UreE is a urease accessory protein that helps deliver nickel to urease, and the target here was a version from Pseudomonadota. The site was made mostly of beta strands and their neighbouring loops, with a glutamate contributed by a helix.

Target sequence: MLILNQRTQQLATDSVALAYDERKRSRLKVTLASGAEAGIFLERGDHLHGGDKLAAEDGSAVVEILAAPEKLIEAIADSPLLFARAAYHLGNRHVPVQILPTENGGKLRFQTDHVLAEMVRGLGCSVSDAEAPFQPESGAYGGGHHHGDESATDLHNPGHGPHRSVPKIHEFKPR

The binder was a nanobody of 113 residues, starting from this sequence: QVQLVESGGGLVQPGRSLRLSCAASGYTLPFALAAWYRQAPGKQRELVASIISDGRIDYADSVKGRFTISRDNGKNTVYLQMNSLKPEDTAVYYCNVNGSEYWGQGTQVTVSS

Modelled complex:
């Protein structure tokens, strides 16, 4: 079993597709595209994004992480104000949200949840099911190296929420 | 350099079947993720089906039970079997592998009387 524990910029020699909840884990056993088995071992709070690469400890492989498509809810707002309101209410509930701008408003994607779907529909969004890679917004300080394993759904700059005022710079130091 | 070539589209009557193929070249690695997308005129491109290397498959609700994605890793080929076609399936169909930024020209599927 390969041990994947080092981030790298080297060219990939293998790959694996993972959904968002899998990419949040600090320890995960995976089957690579080649059929090889590997263990991913990262520090707690260190999340994987599509495009990230991990080197095997023994130097035998470089594995690219791909974001696997998954079931999502898509809310479409047809004005900037509606878009901002929908994002605010989802962020208030600490929902991981992917933000996709449009000409007249925006699209918000989040993991399937009937209550959240009804909430954004009630605000005036058009709501539908979607199957897509999910890469939600990271926290305002970009690292997510804080010890909370909460999703980085806060889209606003440093003036929001308690974790924004608490995550000290030292929590984002490279490890 | 990555190249994706879709084929197998055409004009068919409702209720008929088509099998799409996607040949990928320029890859030196097995596919971790293979997917089919479609885009109807004036609409956004949407995911139709995907398959990842551990065997998990996902389908859009609108095609579930009618379409089947498969792959042949030995030939770097991805397939989409489309059964019970409906007029709303009319679109250009594109494949994508490993989330490549490169797209082929697609293959047109038209379902009409």
């Amino acid at each position: 079993m390969l041990i994947l524990n080092q981030r790298t910029q080297q060219l990939a020699t293998d790959s694996v597709a993972l959904a968002y909840d899998e990419r949040k884990r600090s320890r995960l056993k995976v089957t690579l595209a080649s059929g090889a088995e590997a263990g991913i071992f990262l520090e707690r709070g260190d999340h994987l994004h599509g495009g990230d690469k991990l080197a095997a400890e023994d130097g035998s492989a470089v594995v690219e992480i791909l974001a696997a498509p998954e079931k999502l809810i898509e809310a479409i707002a047809d004005s900037p104000l509606l878009f901002a309101r929908a994002a605010y209410h989802l962020g208030n509930r600490h929902v991981p949200v992917q933000i996709l701008p449009t000409e007249n408003g925006g699209k918000l994607r989040f993991q399937t949840d009937h209550v959240l779907a009804e909430m954004v529909r009630g605000l005036g969004c058009s709501v539908s099911d979607a199957e897509a890679p999910f890469q939600p917004e990271s926290g305002a300080y970009g690292g997510g190296h804080h010890h909370g394993d909460e999703s980085a759904t806060d889209l606003h700059n440093p003036g929001h929420g308690p974790h924004r005022s608490v995550p000290k710079i030292h929590e984002f130091k490279p490890r | 350099q990555v190249q994706l070539v879709e084929s197998g589209g055409g004009l068919v009557q409702p209720g008929r079947s088509l099998r799409l193929s996607c040949a990928a070249s320029g890859y030196t690695l097995p596919f971790a993720l293979a997917a089919w997308y479609r885009q109807a005129p004036g609409k956004q491109r949407e995911l139709v089906a995907s398959i990842i290397s551990d065997g998990r498959i996902d389908y859009a609700d609108s095609v579930k039970g009618r379409f089947t994605i498969s792959r042949d890793n030995g030939k770097n080929t991805v397939y989409l079997q489309m059964n019970s076609l409906k007029p709303e399936d009319t679109a250009v169909y594109y494949c994508n592998v490993n989330g490549s930024e490169y797209w082929g020209q697609g293959t047109q599927v038209t379902v009409s009387s």

Every structure and outcome below was computed, and none came from a measurement. Residues are numbered sequentially along each chain, without an antibody numbering scheme. Each candidate made one replacement in the best design so far and was compared with that design.

The first candidate was N98V, in the binder's CDR3 loop, where Asn98 rested against the target's Leu66. Predicted binding was much weaker, and the nanobody could no longer be placed reliably on the target. Valine might seem a natural partner for leucine, but asparagine's polar amide or its backbone preferences may have mattered more to the loop.

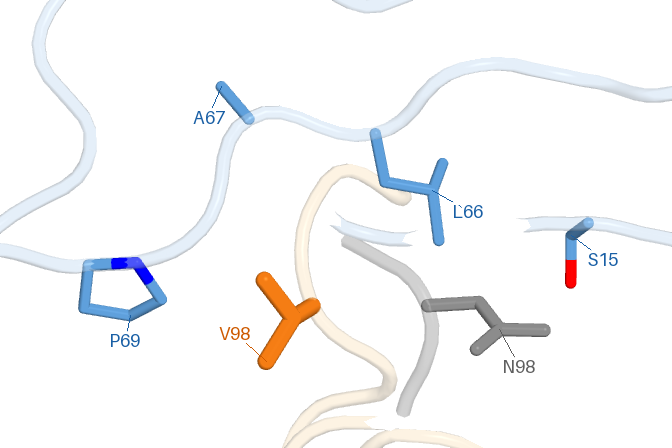
N98V laid onto the earlier pose near target Ser15, Leu66 and Pro69, with the old side chain gray, the new one orange and target residues blue. Here and below, any dashes link polar atoms that lie close in one sampled model; the text follows the consensus of the predictions, so the two can differ.

Next came P30S in CDR1, replacing a proline that lay against the target loop residues Ala33 and Ser34. The modelled interaction got far weaker, with no dependable binding arrangement to inspect. Proline's ring restricts the backbone, so serine may have loosened CDR1 while also offering less nonpolar surface.

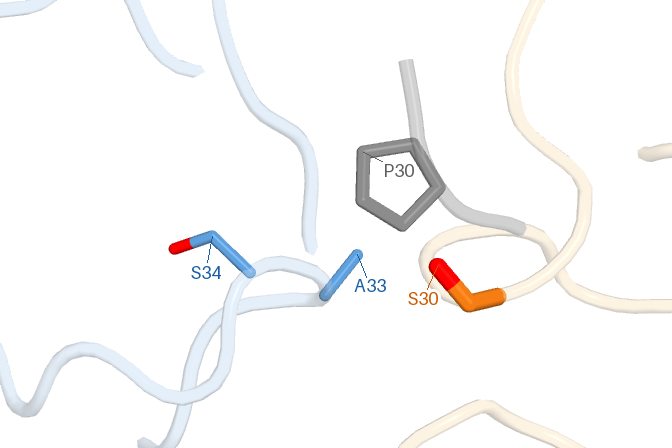
P30S overlaid on the earlier pose, beside target Ala33 and Ser34.

D58K reversed a charge in CDR2, where the binder's Asp58 sat close to the target's Glu131, also negative. Predicted affinity increased, and this became the best design so far. Lys58 lay against target Pro69 and Glu70. No salt bridge was seen for it, so the gain probably came from relieving repulsion and fitting a longer side chain against an acidic patch.

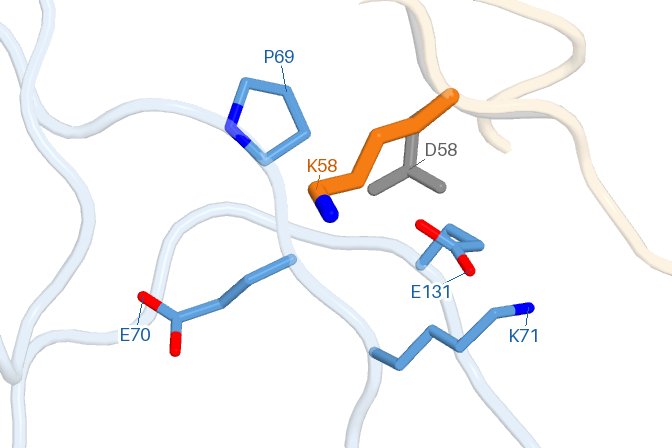
D58K with target Pro69, Glu70, Lys71 and Glu131.

With Lys58 carried forward, P30R put arginine in place of the proline touching target Ala33 and Ser34. The replacement was predicted to destabilize the complex severely, and the binder's position became uncertain. Neither of those small target residues offered an opposite charge, and the loss of the rigid ring may again have been the main cost.

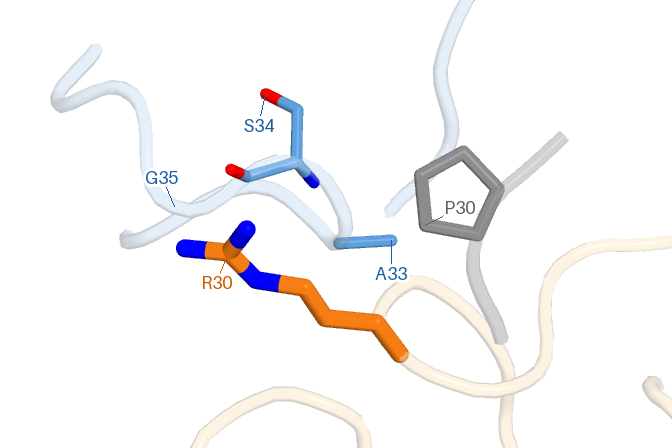
P30R superimposed on the earlier pose, near target Ala33, Ser34 and Gly35.

A32V added two methyl groups to the binder's Ala32, a CDR1 residue in contact with the target strand at Ser15 and Val16. Predicted affinity decreased sharply. No trustworthy contacts emerged for the valine, but a plausible reading is that alanine already filled the space beside the strand.

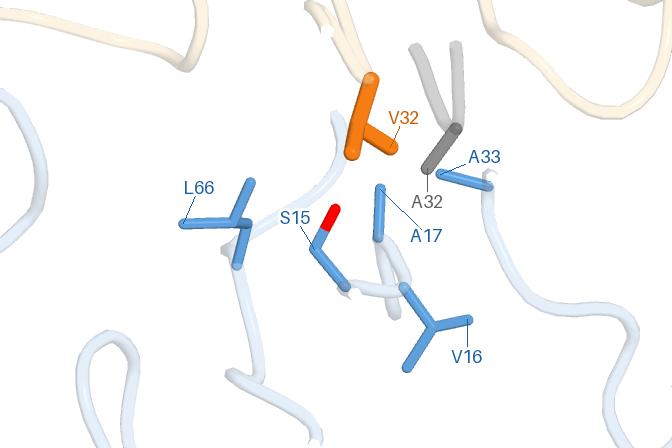
A32V among target Ser15, Val16, Ala17, Ala33 and Leu66.

P30F returned to the proline facing target Ala33 and Ser34, this time with an aromatic side chain. The result was much weaker predicted binding and no well-defined complex. Hydrophobic character alone apparently could not substitute for proline's compact shape and constrained backbone.

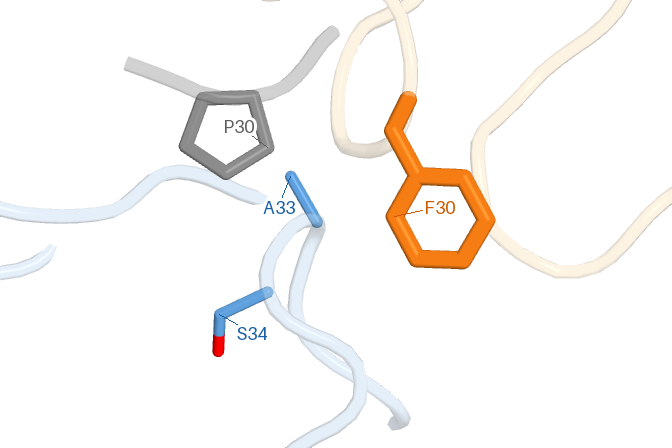
P30F placed on the earlier pose, next to target Ala33 and Ser34.

In N98Y, a tyrosine took over from the CDR3 asparagine that met target Leu66. The modelled interaction became far weaker, leaving the nanobody's placement in doubt. Since valine and tyrosine differ greatly in size and fared alike, the position seemed to depend on something particular to asparagine, perhaps its small polar group or the loop shape it allowed.

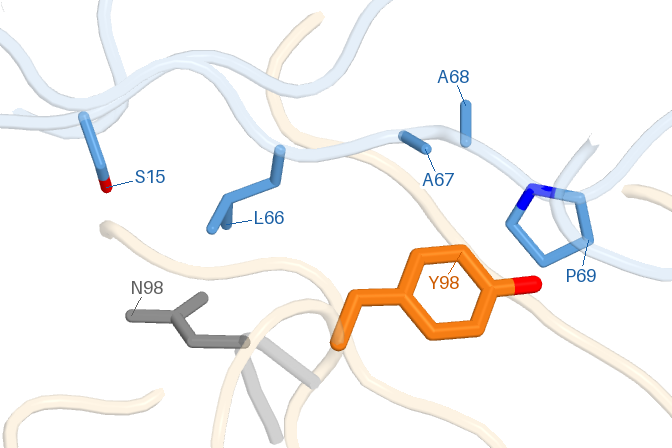
N98Y laid onto the earlier pose, with target Ser15 and Leu66 through Pro69.

F31Y added a hydroxyl to the binder's Phe31, a CDR1 residue that only grazed target Ala33. This was predicted to destabilize the complex greatly, and no reliable binding geometry remained. So faint a contact did not explain so large a loss. The side chain may have mattered more for how CDR1 sat against the rest of the nanobody.

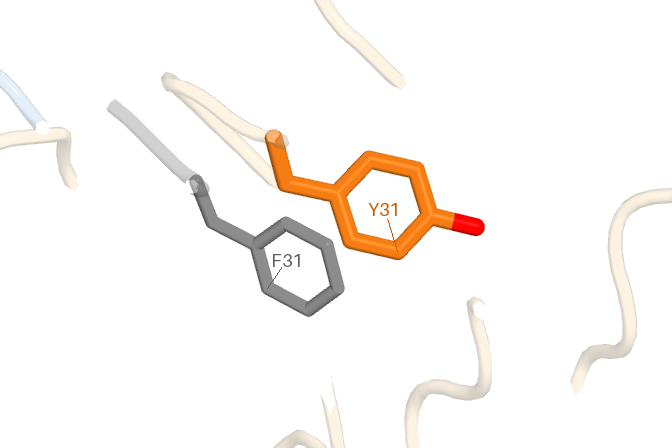
F31Y, with no target residue near enough to be drawn.

The next candidate, A32L, put leucine where the binder's alanine met target Ser15 and Val16. Predicted binding was far weaker, and the two proteins had no convincing fit. Leucine branches farther from the backbone than valine does, so their shared outcome suggested that extra bulk was the problem.

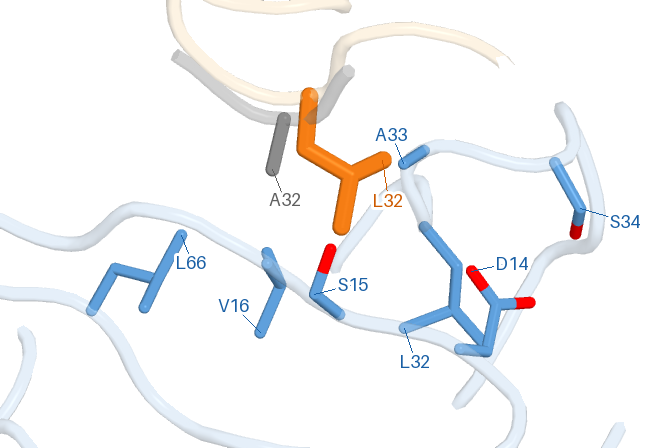
A32L overlaid on the earlier pose, with target residues including Ser15, Val16, Leu32 and Leu66.

R56M exchanged the binder's Arg56, which formed a salt bridge from CDR2 to Glu22 on a target helix, for methionine. Predicted affinity decreased. Met56 made no lasting contact with the target, which suggested that a long, flexible side chain was of little use here without the positive charge.

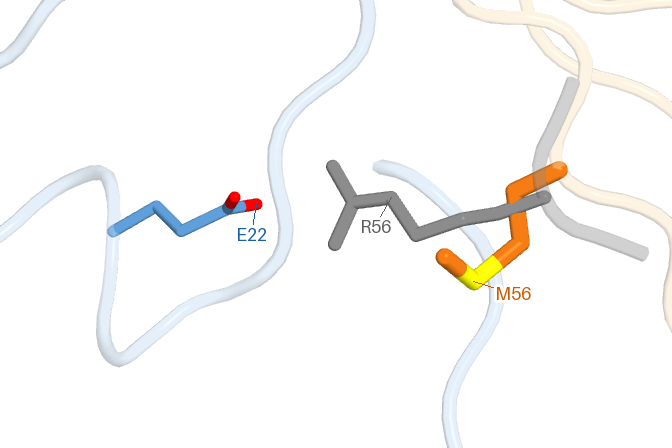
R56M and target Glu22.

S50G removed the side chain of Ser50, a CDR2 residue lying against target Pro69. The modelled interaction got weaker, and the binder could not be positioned with confidence. Glycine may have given up a small contact or made the start of CDR2 too flexible.

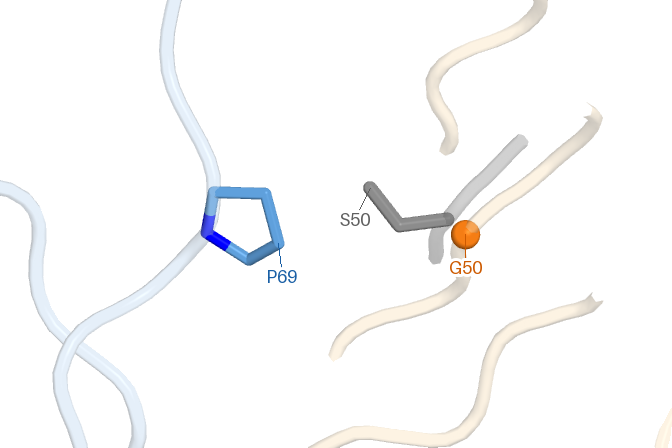
S50G beside target Pro69.

With P30I, a branched aliphatic residue replaced the proline next to target Ala33 and Ser34. A large decrease in predicted affinity followed, again without a settled arrangement. Small polar, charged, aromatic and aliphatic replacements had now all fared badly, pointing to proline's own geometry as the likely requirement. The best design so far still carried only D58K.

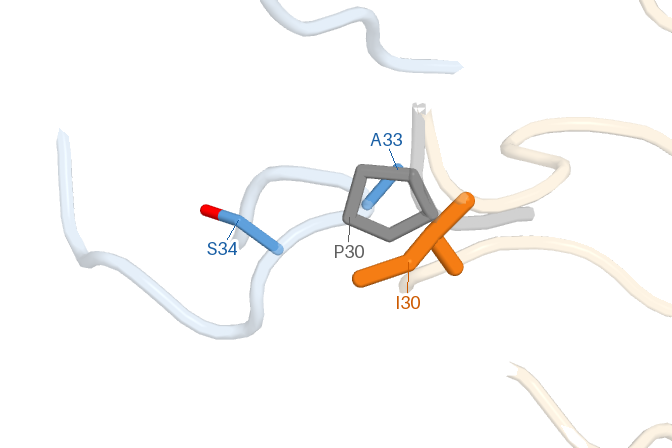
P30I superimposed on the earlier pose, with target Ala33 and Ser34.

F31I swapped the CDR1 phenylalanine that brushed target Ala33 for isoleucine. Predicted binding was stronger, making D58K+F31I the best design so far. Ile31 still hardly reached target Ala33, and a hydrogen bond from the binder's Ser53 to the backbone of target Thr31 was lost, so the contacts did not account for the gain. Taken with the tyrosine result, it may mean that CDR1 settled better around a smaller, wholly nonpolar side chain.

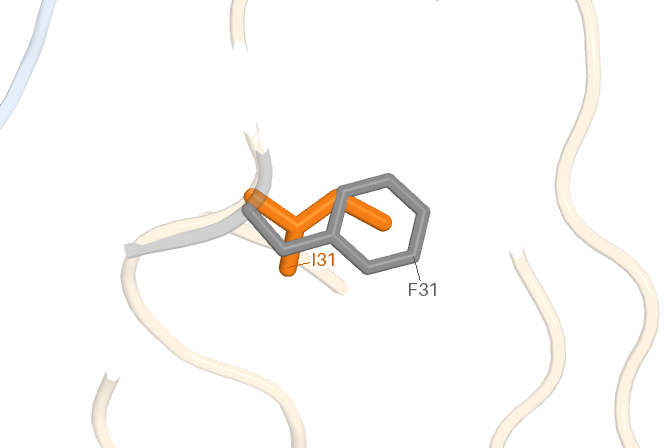
F31I, with no target residue within drawing distance.

On that background, I52L moved the branch point of a CDR2 side chain that touched target Ala17. The replacement was predicted to stabilize the complex and was kept. Leu52 rested on target Ala68 instead, while the binder's Ser50 lost its contact with target Pro69. Isoleucine and leucine are isomers of similar hydrophobicity, so a better match of shape was the likely reason.

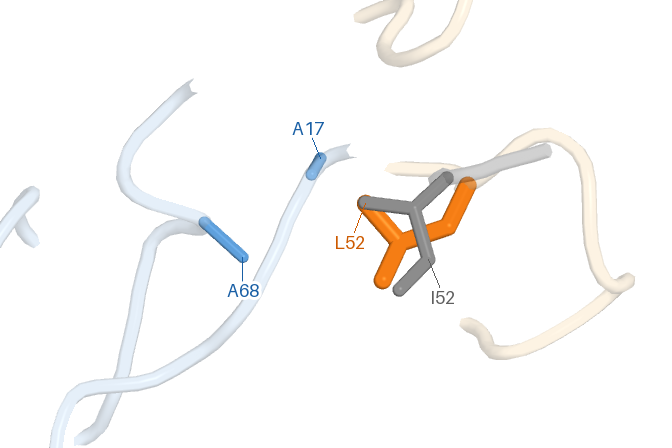
I52L with target Ala17 and Ala68.

L29M introduced methionine at the binder's Leu29, which ran from CDR1 along target Ala12, Thr13 and Asp14. Predicted affinity was essentially unchanged, and leucine stayed. Met29 touched the same residues, suggesting that this stretch accepted either nonpolar side chain of roughly that size.

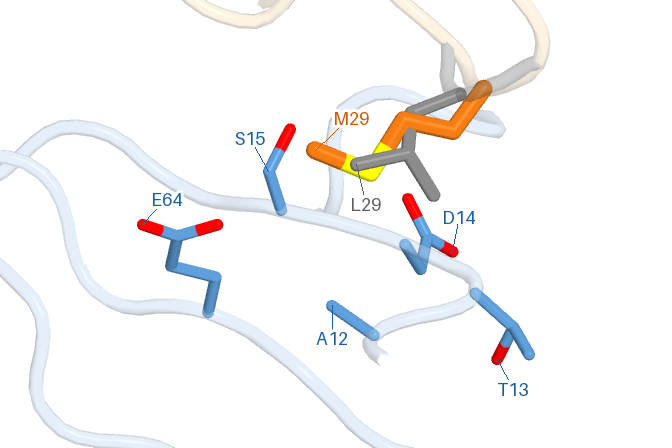
L29M near target Ala12, Thr13, Asp14, Ser15 and Glu64.

The best design overall was F31I+I52L+D58K. Its predicted binding was much stronger than that of the starting nanobody, although confidence in the modelled interface was only moderate.

Final sequence: QVQLVESGGGLVQPGRSLRLSCAASGYTLPIALAAWYRQAPGKQRELVASILSDGRIKYADSVKGRFTISRDNGKNTVYLQMNSLKPEDTAVYYCNVNGSEYWGQGTQVTVSS

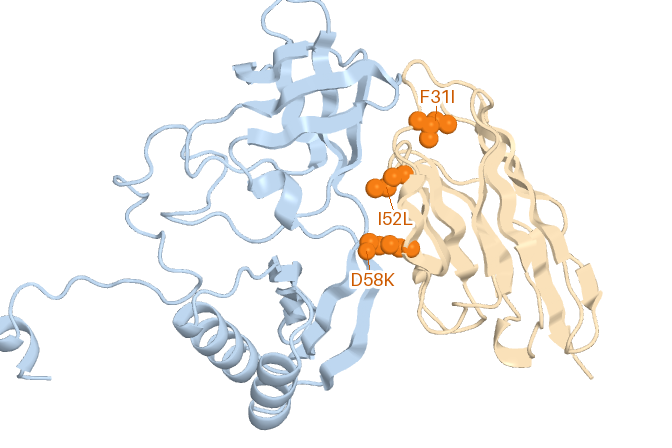
The whole final complex, with the target pale blue, the binder pale orange and the side chains changed by F31I+I52L+D58K as orange spheres.

For this target, the predictions favored a compact CDR1 fitted closely to the strand and loop around target Ser15 and Ala33. That meant proline at binder position 30, whose backbone also formed a hydrogen bond to target Ser15 in the final model, and a small alanine at 32. Isoleucine was preferred to either aromatic residue at 31, while leucine and methionine served equally at 29. In CDR3, asparagine at 98 was the best partner tried for target Leu66.

In CDR2, the predictions favored leucine at 52 against target Ala68, serine over glycine at 50, and positive side chains near the target's glutamates: Arg56 paired with Glu22, and Lys58 lay beside Glu70. The binder's Leu33 and Leu47 covered target Pro69, its Ser53 touched target Ala33, and its Asp61 formed a salt bridge with target Lys71, but these positions were never varied, so their preferences remained unknown. The changes to avoid, by these predictions, were replacing the binder's Pro30, enlarging Ala32, putting tyrosine at 31, putting valine or tyrosine at 98, removing the charge at 56, and leaving an acidic residue at 58.